# Minibinder variants against an alphaproteobacterial acyl dehydratase

The target was an acyl dehydratase from Alphaproteobacteria.

Target sequence: MQNLIESSLTVNHSAIQKYAKITNDYNPIHVDPEFAKNTPFGDVIAHGTMSLSLIWQSAARSFGKDAVAAAKLNIRFSKPVRNGDTVTAGGHQSTEDPNRYEVFVKTQNDDVVIKGWLEL

Starting binder sequence: PNPQLVQFLEIIIKKVKDKKLKKRLERIVERIKNSDDEEEIIELLAEFYSAVKKYIKESSDDDAKEVAPLFQVFQIALMAFIAQN

Folding the sequences together gives this model.
């Protein structure tokens, strides 16, 4: 498989609030608009792991759920995901190792949120 | 609830070796399957997440390779639920 099946999510307050409650991560940068407007971001930002999870979803769609359980991921976060952003995870197969994929998460504005590699 | 959510949670349960924890997680999933109340499902998922996180944190070194995937599978389950609206 040369390219991963892409997965997308439009991030809004409702999605962030559900994620915060399930994970018990209520950092005010994610859940408090008054706090967040006084930061350089100017608004709330999503939990980084929400974007990371789209890579796993893309992998599950591409290789099946059992393959994801065995896979390794090594990534870096580079930009935040803002309220209202649509983020898309994807990737393409390494030319040097068929079990390795270069992976990314990008916003609708082509901002790279995550870049790294997935090993099966 | 969403069948994909339940399927991912069941994958997690398969990998849990602690019999008491496995039974607890199975009860949580059964309650999720029988609920149509979104707030109840969110609370049950929070309970499931907390229990799995504790199990991973307290696992032996030999289990580290097998327990780390539990979080990545759980992340998929969470996003399947959240993406439904």
């Amino acid at each position: 498989m040369q390219n991963l099946i892409e997965s997308s999510l439009t991030v809004n307050h409702s999605a962030i609030q559900k994620y915060a409650k399930i994970t018990n991560d209520y950092n005010p940068i994610h859940v408090d608009p008054e706090f967040a407007k006084n930061t350089p971001f100017g608004d709330v930002i999503a939990h980084g792991t929400m974007s990371l999870s789209l890579i796993w979803q893309s992998a599950a769609r591409s290789f099946g759920k059992d393959a994801v359980a065995a896979a390794k991921l090594n990534i870096r976060f580079s930009k935040p995901v803002r309220n209202g952003d649509t983020v898309t995870a994807g990737g393409h197969q390494s030319t040097e190792d068929p079990n390795r994929y270069e992976v990314f998460v990008k916003t609708q504005n082509d901002d790279v949120v995550i870049k790294g590699w997935l090993e099966l | 609830p969403n069948p994909q959510l339940v399927q991912f949670l069941e994958i997690i349960i398969k990998k849990v070796k602690d019999k008491k924890l496995k039974k607890r997680l199975e009860r949580i999933v059964e309650r999720i399957k029988n609920s149509d109340d979104e707030e109840e499902i969110i609370e049950l998922l929070a309970e499931f997440y907390s229990a799995v996180k504790k199990y991973i944190k307290e696992s032996s070194d030999d289990d580290a390779k097998e327990v780390a995937p539990l979080f990545q599978v759980f992340q998929i389950a969470l996003m399947a639920f959240i993406a439904q609206n």

All structures and outcomes here were computed, so each verdict reflects a predicted interface score and not a measured affinity.

## The surface around target K18 and I22

The binder edits A46E/I82V weakened the modelled interaction, and the starting sequence remained the working design. In helix 3, E46 lay against target I22 as alanine had. In helix 4, V82 reached target K18 instead of A15 and Y19, and binder N85 lost its backbone hydrogen bond to K18. Either a charge beside a hydrophobic residue or the shorter reach of valine could have been responsible.

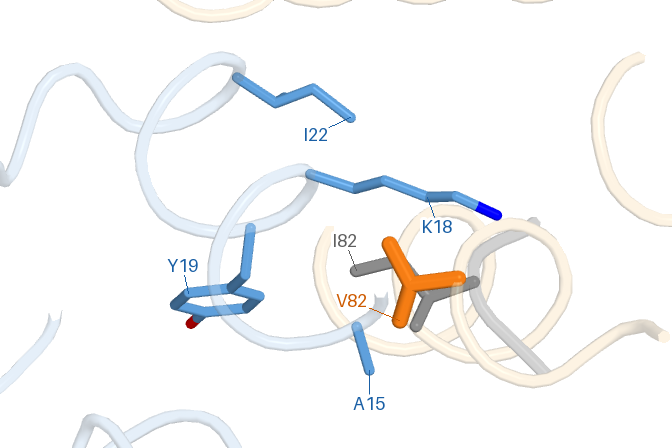
I82V near target A15, K18, Y19 and I22, with the old side chain gray, the new one orange and target residues blue. These views use one predicted model apiece and draw its polar contacts as dashes; the text follows the consensus of the predictions, so the two can differ.

L45K was far inferior by the score and was discarded. The helix 3 leucine had rested on target I22, whereas the lysine variant could not be placed reliably on the target. A charged group probably suited this hydrophobic position poorly.

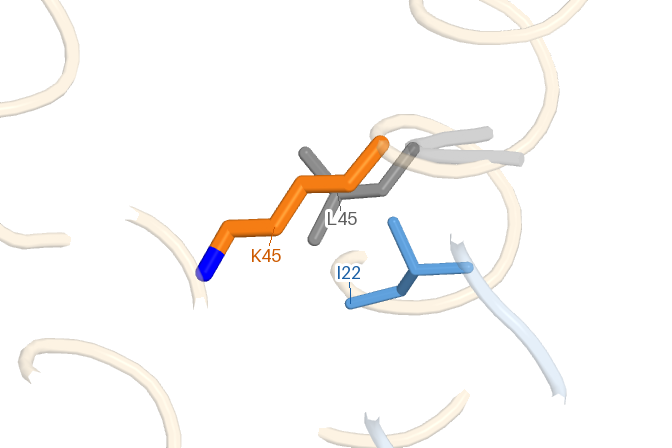
L45K beside target I22.

With I42V, the modelled interaction was essentially unchanged, and isoleucine stayed. The shorter helix 3 side chain still met target K21 and I22 but no longer K18, suggesting that this contact was dispensable.

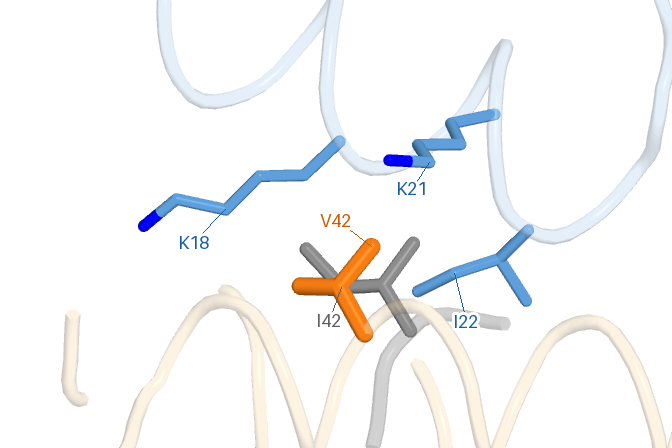
I42V with target K18, K21 and I22.

## Helix 4 near target A69 and S53

D63E/P69N scored level with the working design and was not adopted. Neither acid at binder position 63 engaged the target consistently. N69 kept proline's contact with target A69 and added a hydrogen bond to its backbone. Binder I82 also reached target L9, while the bond from binder N85 to target K18 disappeared, with no net benefit.

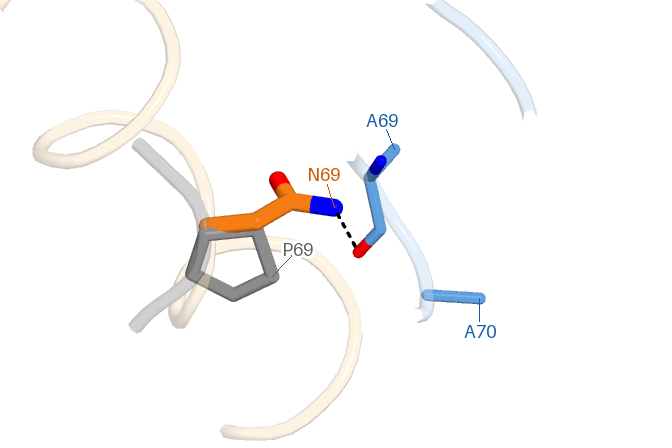
P69N near target A69 and A70.

K15R/Q75S strengthened the modelled interaction and became the working design. In helix 1, R15 only grazed target A69, as lysine had. S75 stayed against target S53 but gave up glutamine's hydrogen bonds to Y19 and S53. Binder F8 gained contact with target A60 and binder I82 with L9, while N85 lost its bond to K18. A smaller residue at 75 may have let the helix seat better, although the edits were not tested separately.

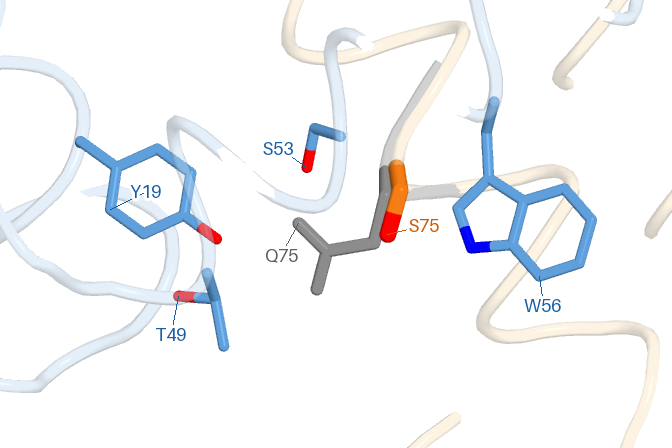
Q75S among target Y19, T49, S53 and W56.

The variant S75G/F81L was inferior by the score and was set aside. Both helix 4 positions nearly lost touch with their target partners, G75 with S53 and L81 with I22, although binder I42 picked up contact with I22. Reduced packing, or glycine's tendency to destabilize helices, could account for the decline.

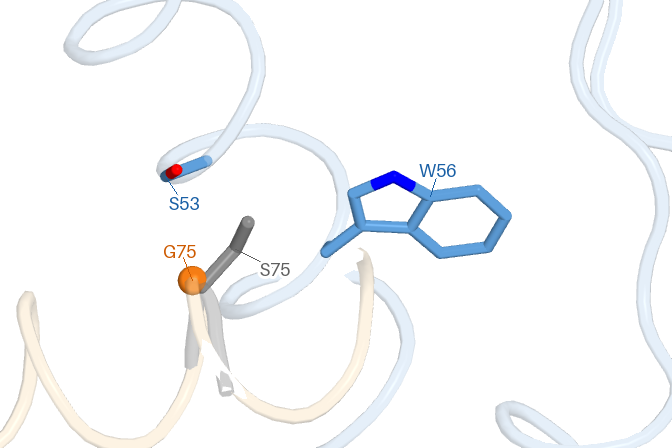
S75G beside target S53 and W56.

## Helix 3 against target I22 and T23

L45F made the modelled interaction much weaker, so leucine was retained. Phenylalanine still lay on target I22, and the only contact lost was between binder I82 and target L9, which hardly explains so large a drop. Taken with L45K, the result suggested that this position needed leucine's shape as well as its hydrophobicity.

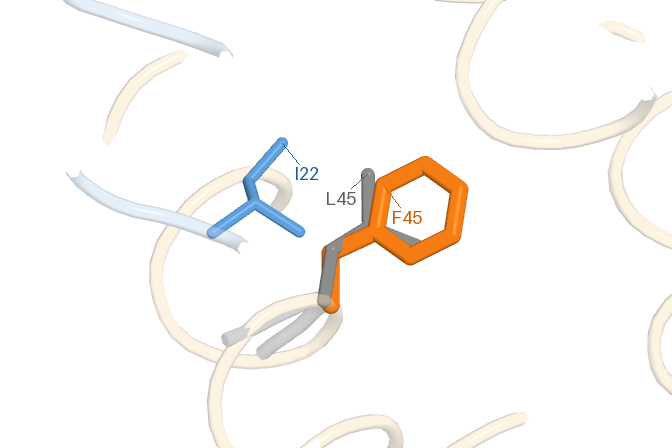
L45F beside target I22.

L45R/A46P was also far inferior by the score and went no further. Both original residues had contacted target I22, and the variant had no dependable binding arrangement. Arginine again put a charge at 45, while proline removed a backbone hydrogen-bond donor within helix 3. Either could have been enough.

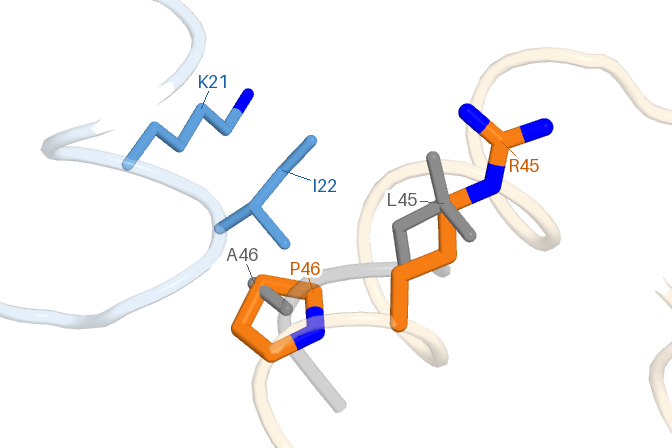
L45R/A46P near target K21 and I22.

Y49L/F81L left the score about where it was and was not kept. L49 held on to target T23 but not I22, and L81 only brushed I22. Binder I42, E43 and K53 gained contacts with target I22, K21 and the T23 backbone, respectively, while helix 4 lost contacts with target L9, A69 and A71. Because F81L was tolerated here, glycine became the likelier cause of the S75G/F81L decline.

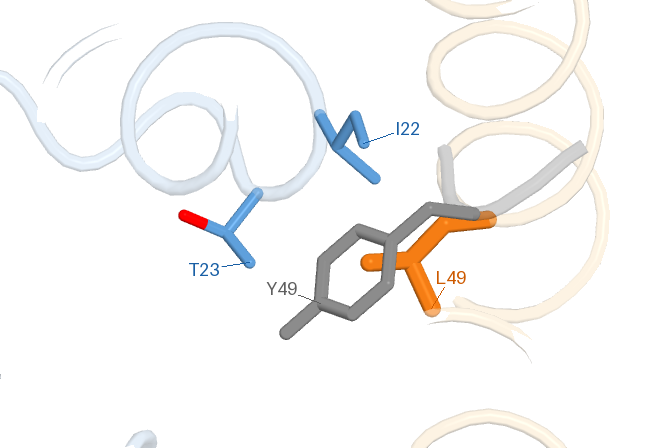
Y49L beside target I22 and T23.

## Helix 4 and the surrounding positions

The modelled interaction grew stronger with I76A, which was carried into the working design. Isoleucine had touched target W56, Q57, A60 and V68, whereas alanine met only W56, and binder M79 and I82 lost contact with target L9. Helix 1, however, formed hydrogen bonds from Q4 and Q7 to target K65 and a salt bridge from K14 to target D66. Removing bulk from helix 4 may have let the binder settle toward these residues.

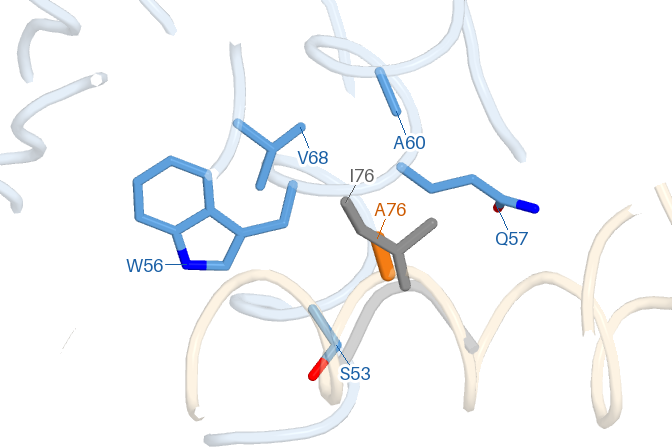
I76A among target S53, W56, Q57, A60 and V68.

Y49V/S75Q produced a much weaker modelled interaction and was rejected. V49 lost target T23 and scarcely reached I22. Q75 kept serine's contacts with target S53 and W56 and added a hydrogen bond to S53, but binder Q4 and Q7 lost their bonds to target K65, despite some new packing elsewhere. This fitted a preference for a small residue at 75, though valine, which is poorly suited to helices, may have contributed.

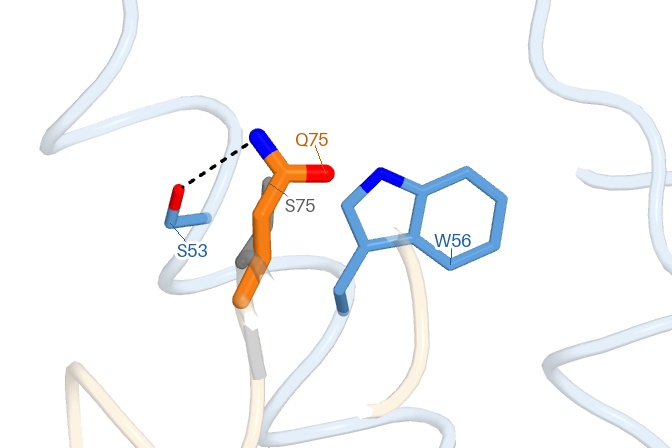
S75Q beside target S53 and W56.

By the score, M79V was far inferior, and methionine stayed. M79 had spanned target Y19, S53, L54 and Q57, with its backbone hydrogen-bonded to Q57. Valine reached only S53 and L54. Binder Q4, K14 and F74 also lost their links to target K65, D66 and I22, respectively. A short, branched side chain apparently could not fill the space taken by the long, flexible methionine.

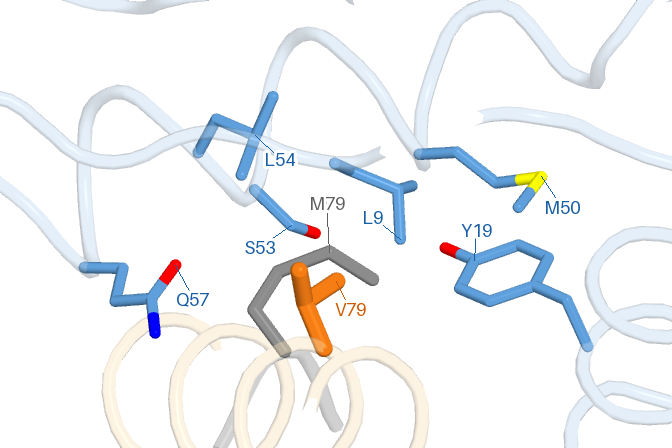
M79V among target L9, Y19, M50, S53, L54 and Q57.

Q72K/I82L made no appreciable difference to the modelled interaction and was not retained. K72 kept contact with target W56 and V68, added A69, and hydrogen-bonded to the backbone of A69 and A71 instead of V68 and A71. L82 exchanged target A15 for L9 while staying on K18 and Y19. Each replacement seemed able to do much the same job as the original.

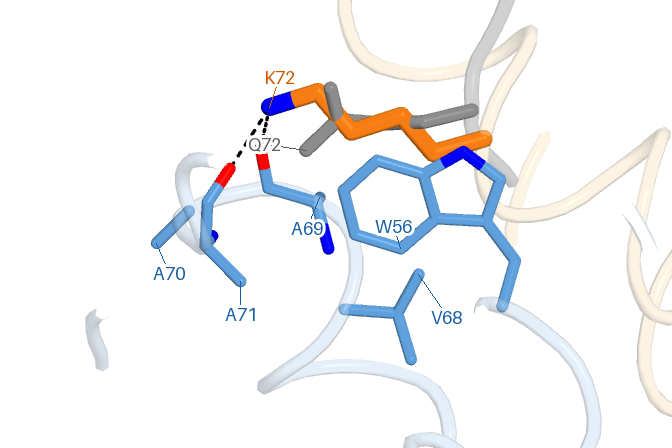
Q72K near target W56, V68, A69, A70 and A71.

R27K was likewise neutral by the score, leaving the working design unaltered. Neither residue at this helix 2 position made lasting contact with the target. The salt bridge from binder K14 to target D66 and the packing of binder Q72 on target V68 both vanished, so neither appeared essential.

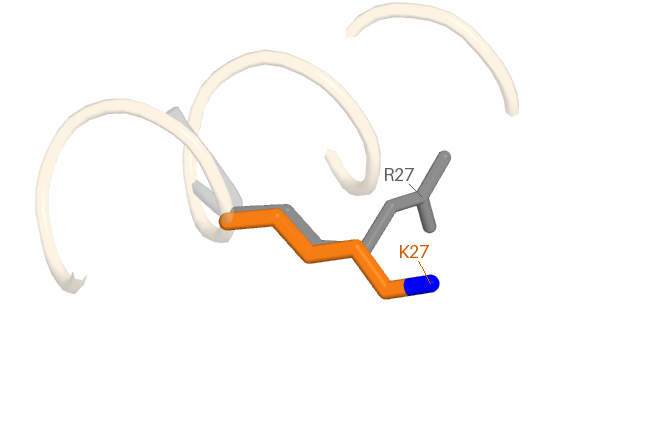
R27K, with no target residue close enough to be drawn.

With L78N/M79Q, the modelled interaction became much weaker, and both edits were dropped. N78 kept target I22 but lost Y19. Q79 contacted target M50 and S53 and hydrogen-bonded to the M50 backbone, but gave up Y19, L54 and Q57. The bonds from binder Q4 and Q7 to target K65 also disappeared. Polar amides were probably poor substitutes on this largely hydrophobic surface, though their individual effects were unresolved.

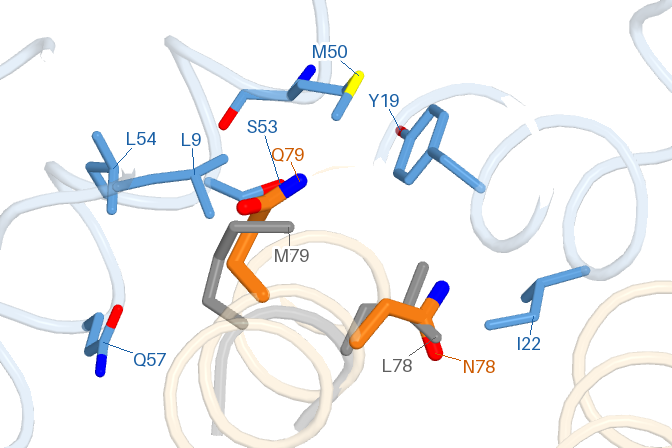
L78N/M79Q among target L9, Y19, I22, M50, S53, L54 and Q57.

E38R/I82S proved far inferior by the score and was discarded. Binder E38 had formed a salt bridge with target K18, and I82 had rested on target A15, K18 and Y19. The variant yielded no trustworthy model of the complex. Arginine would be expected to repel K18 and serine to leave the hydrophobic patch uncovered, so either edit could have been at fault.

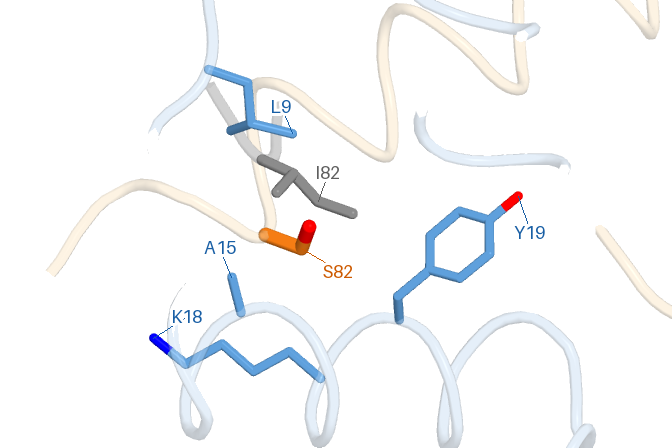
I82S near target L9, A15, K18 and Y19.

For E43A/Y49W, the modelled interaction held steady, and neither edit was adopted. A43 lost the salt bridge to target K21, while W49 left target T23 and only skimmed I22. Binder K53 gained a hydrogen bond to the T23 backbone, which may have compensated. Neither original helix 3 residue appeared indispensable.

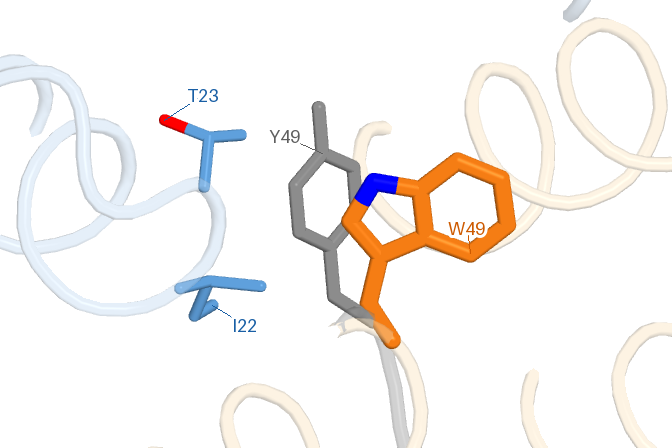
Y49W beside target I22 and T23.

## Helix 1 near target A60 and K65

F8M weakened the modelled interaction and was not kept. Phenylalanine had lain against target A60 and K65, but methionine met only K65. Binder Q4, K14 and Q72 also lost contacts with target K65, D66 and V68, respectively. A rigid ring may have supported this edge of the interface better than a flexible chain.

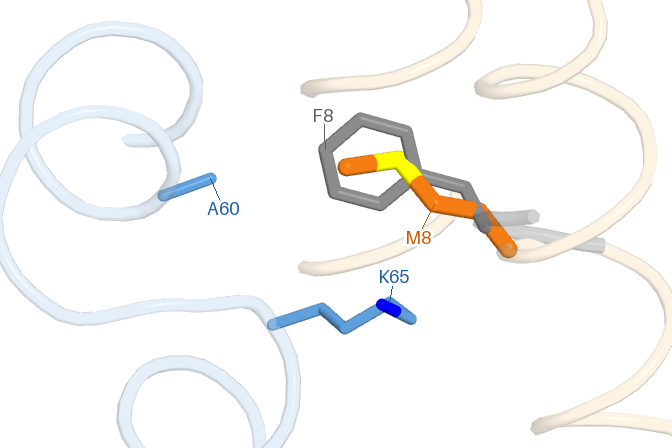
F8M beside target A60 and K65.

F8Y/V73I was superior by the score and became the working design. Y8 preserved the ring's contacts with target A60 and K65, while the larger I73 in helix 4 reached target V68 as well as A69. Binder A76 gained target Q57 and binder A83 gained L9, although Q72 no longer packed against V68. Fuller hydrophobic packing was a plausible explanation, but neither edit was tested alone.

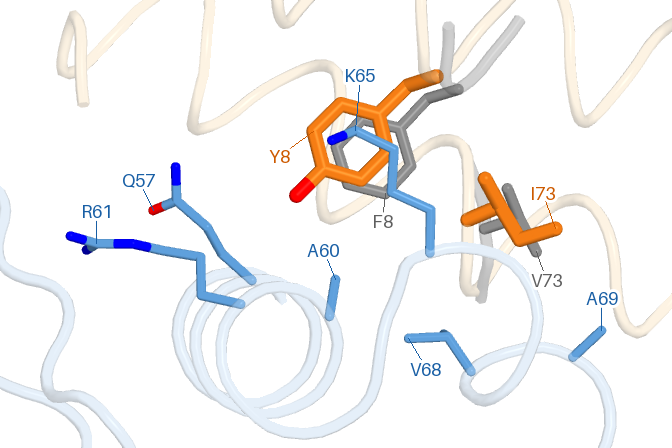
F8Y/V73I near target Q57, A60, R61, K65, V68 and A69.

## The overall interface

The best design carried F8Y/K15R/V73I/Q75S/I76A. Its interface was predicted with confidence, and its modelled interaction was much stronger than that of the starting binder.

Final binder sequence: PNPQLVQYLEIIIKRVKDKKLKKRLERIVERIKNSDDEEEIIELLAEFYSAVKKYIKESSDDDAKEVAPLFQIFSAALMAFIAQN

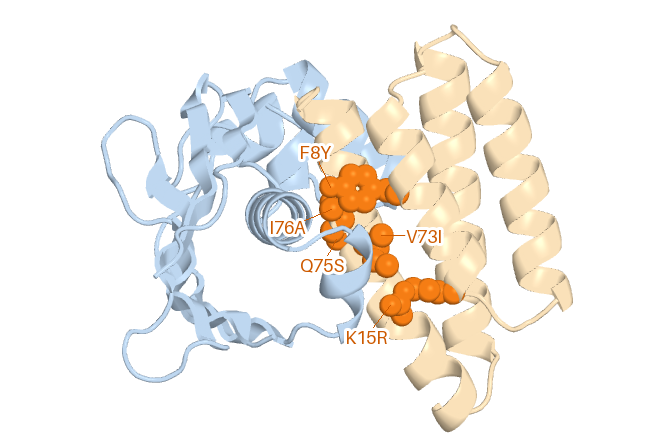
The whole final complex, with the target pale blue, the binder pale orange and side chains that differ from the start as orange spheres.

The predictions favored a binder that covered target Y19, I22 and L54 with well-fitted hydrophobic side chains. Leucine at binder position 45 and methionine at 79 had the clearest support, with L78 and isoleucine or leucine at 82 supported only by paired edits. Facing target S53 and W56, small residues were preferred: alanine at 76 and probably serine at 75. Near target A60, K65, V68 and A69, the best model had an aromatic ring at 8 and isoleucine at 73.

Polar residues lined the edges of that model. Binder E38 paired with target K18, E39 and E43 with K21, Q4 and Q7 with K65, and R15 with D66, although several such contacts came and went without affecting the score.

The predictions argued against a positive charge or phenylalanine at 45, valine at 79 and methionine at 8. Less certainly, they disfavored glutamate or proline at 46, valine at 49, glycine or glutamine at 75, polar residues at 78, 79 and 82, and a positive charge at 38. An added hydrogen bond did not make up for lost hydrophobic fit.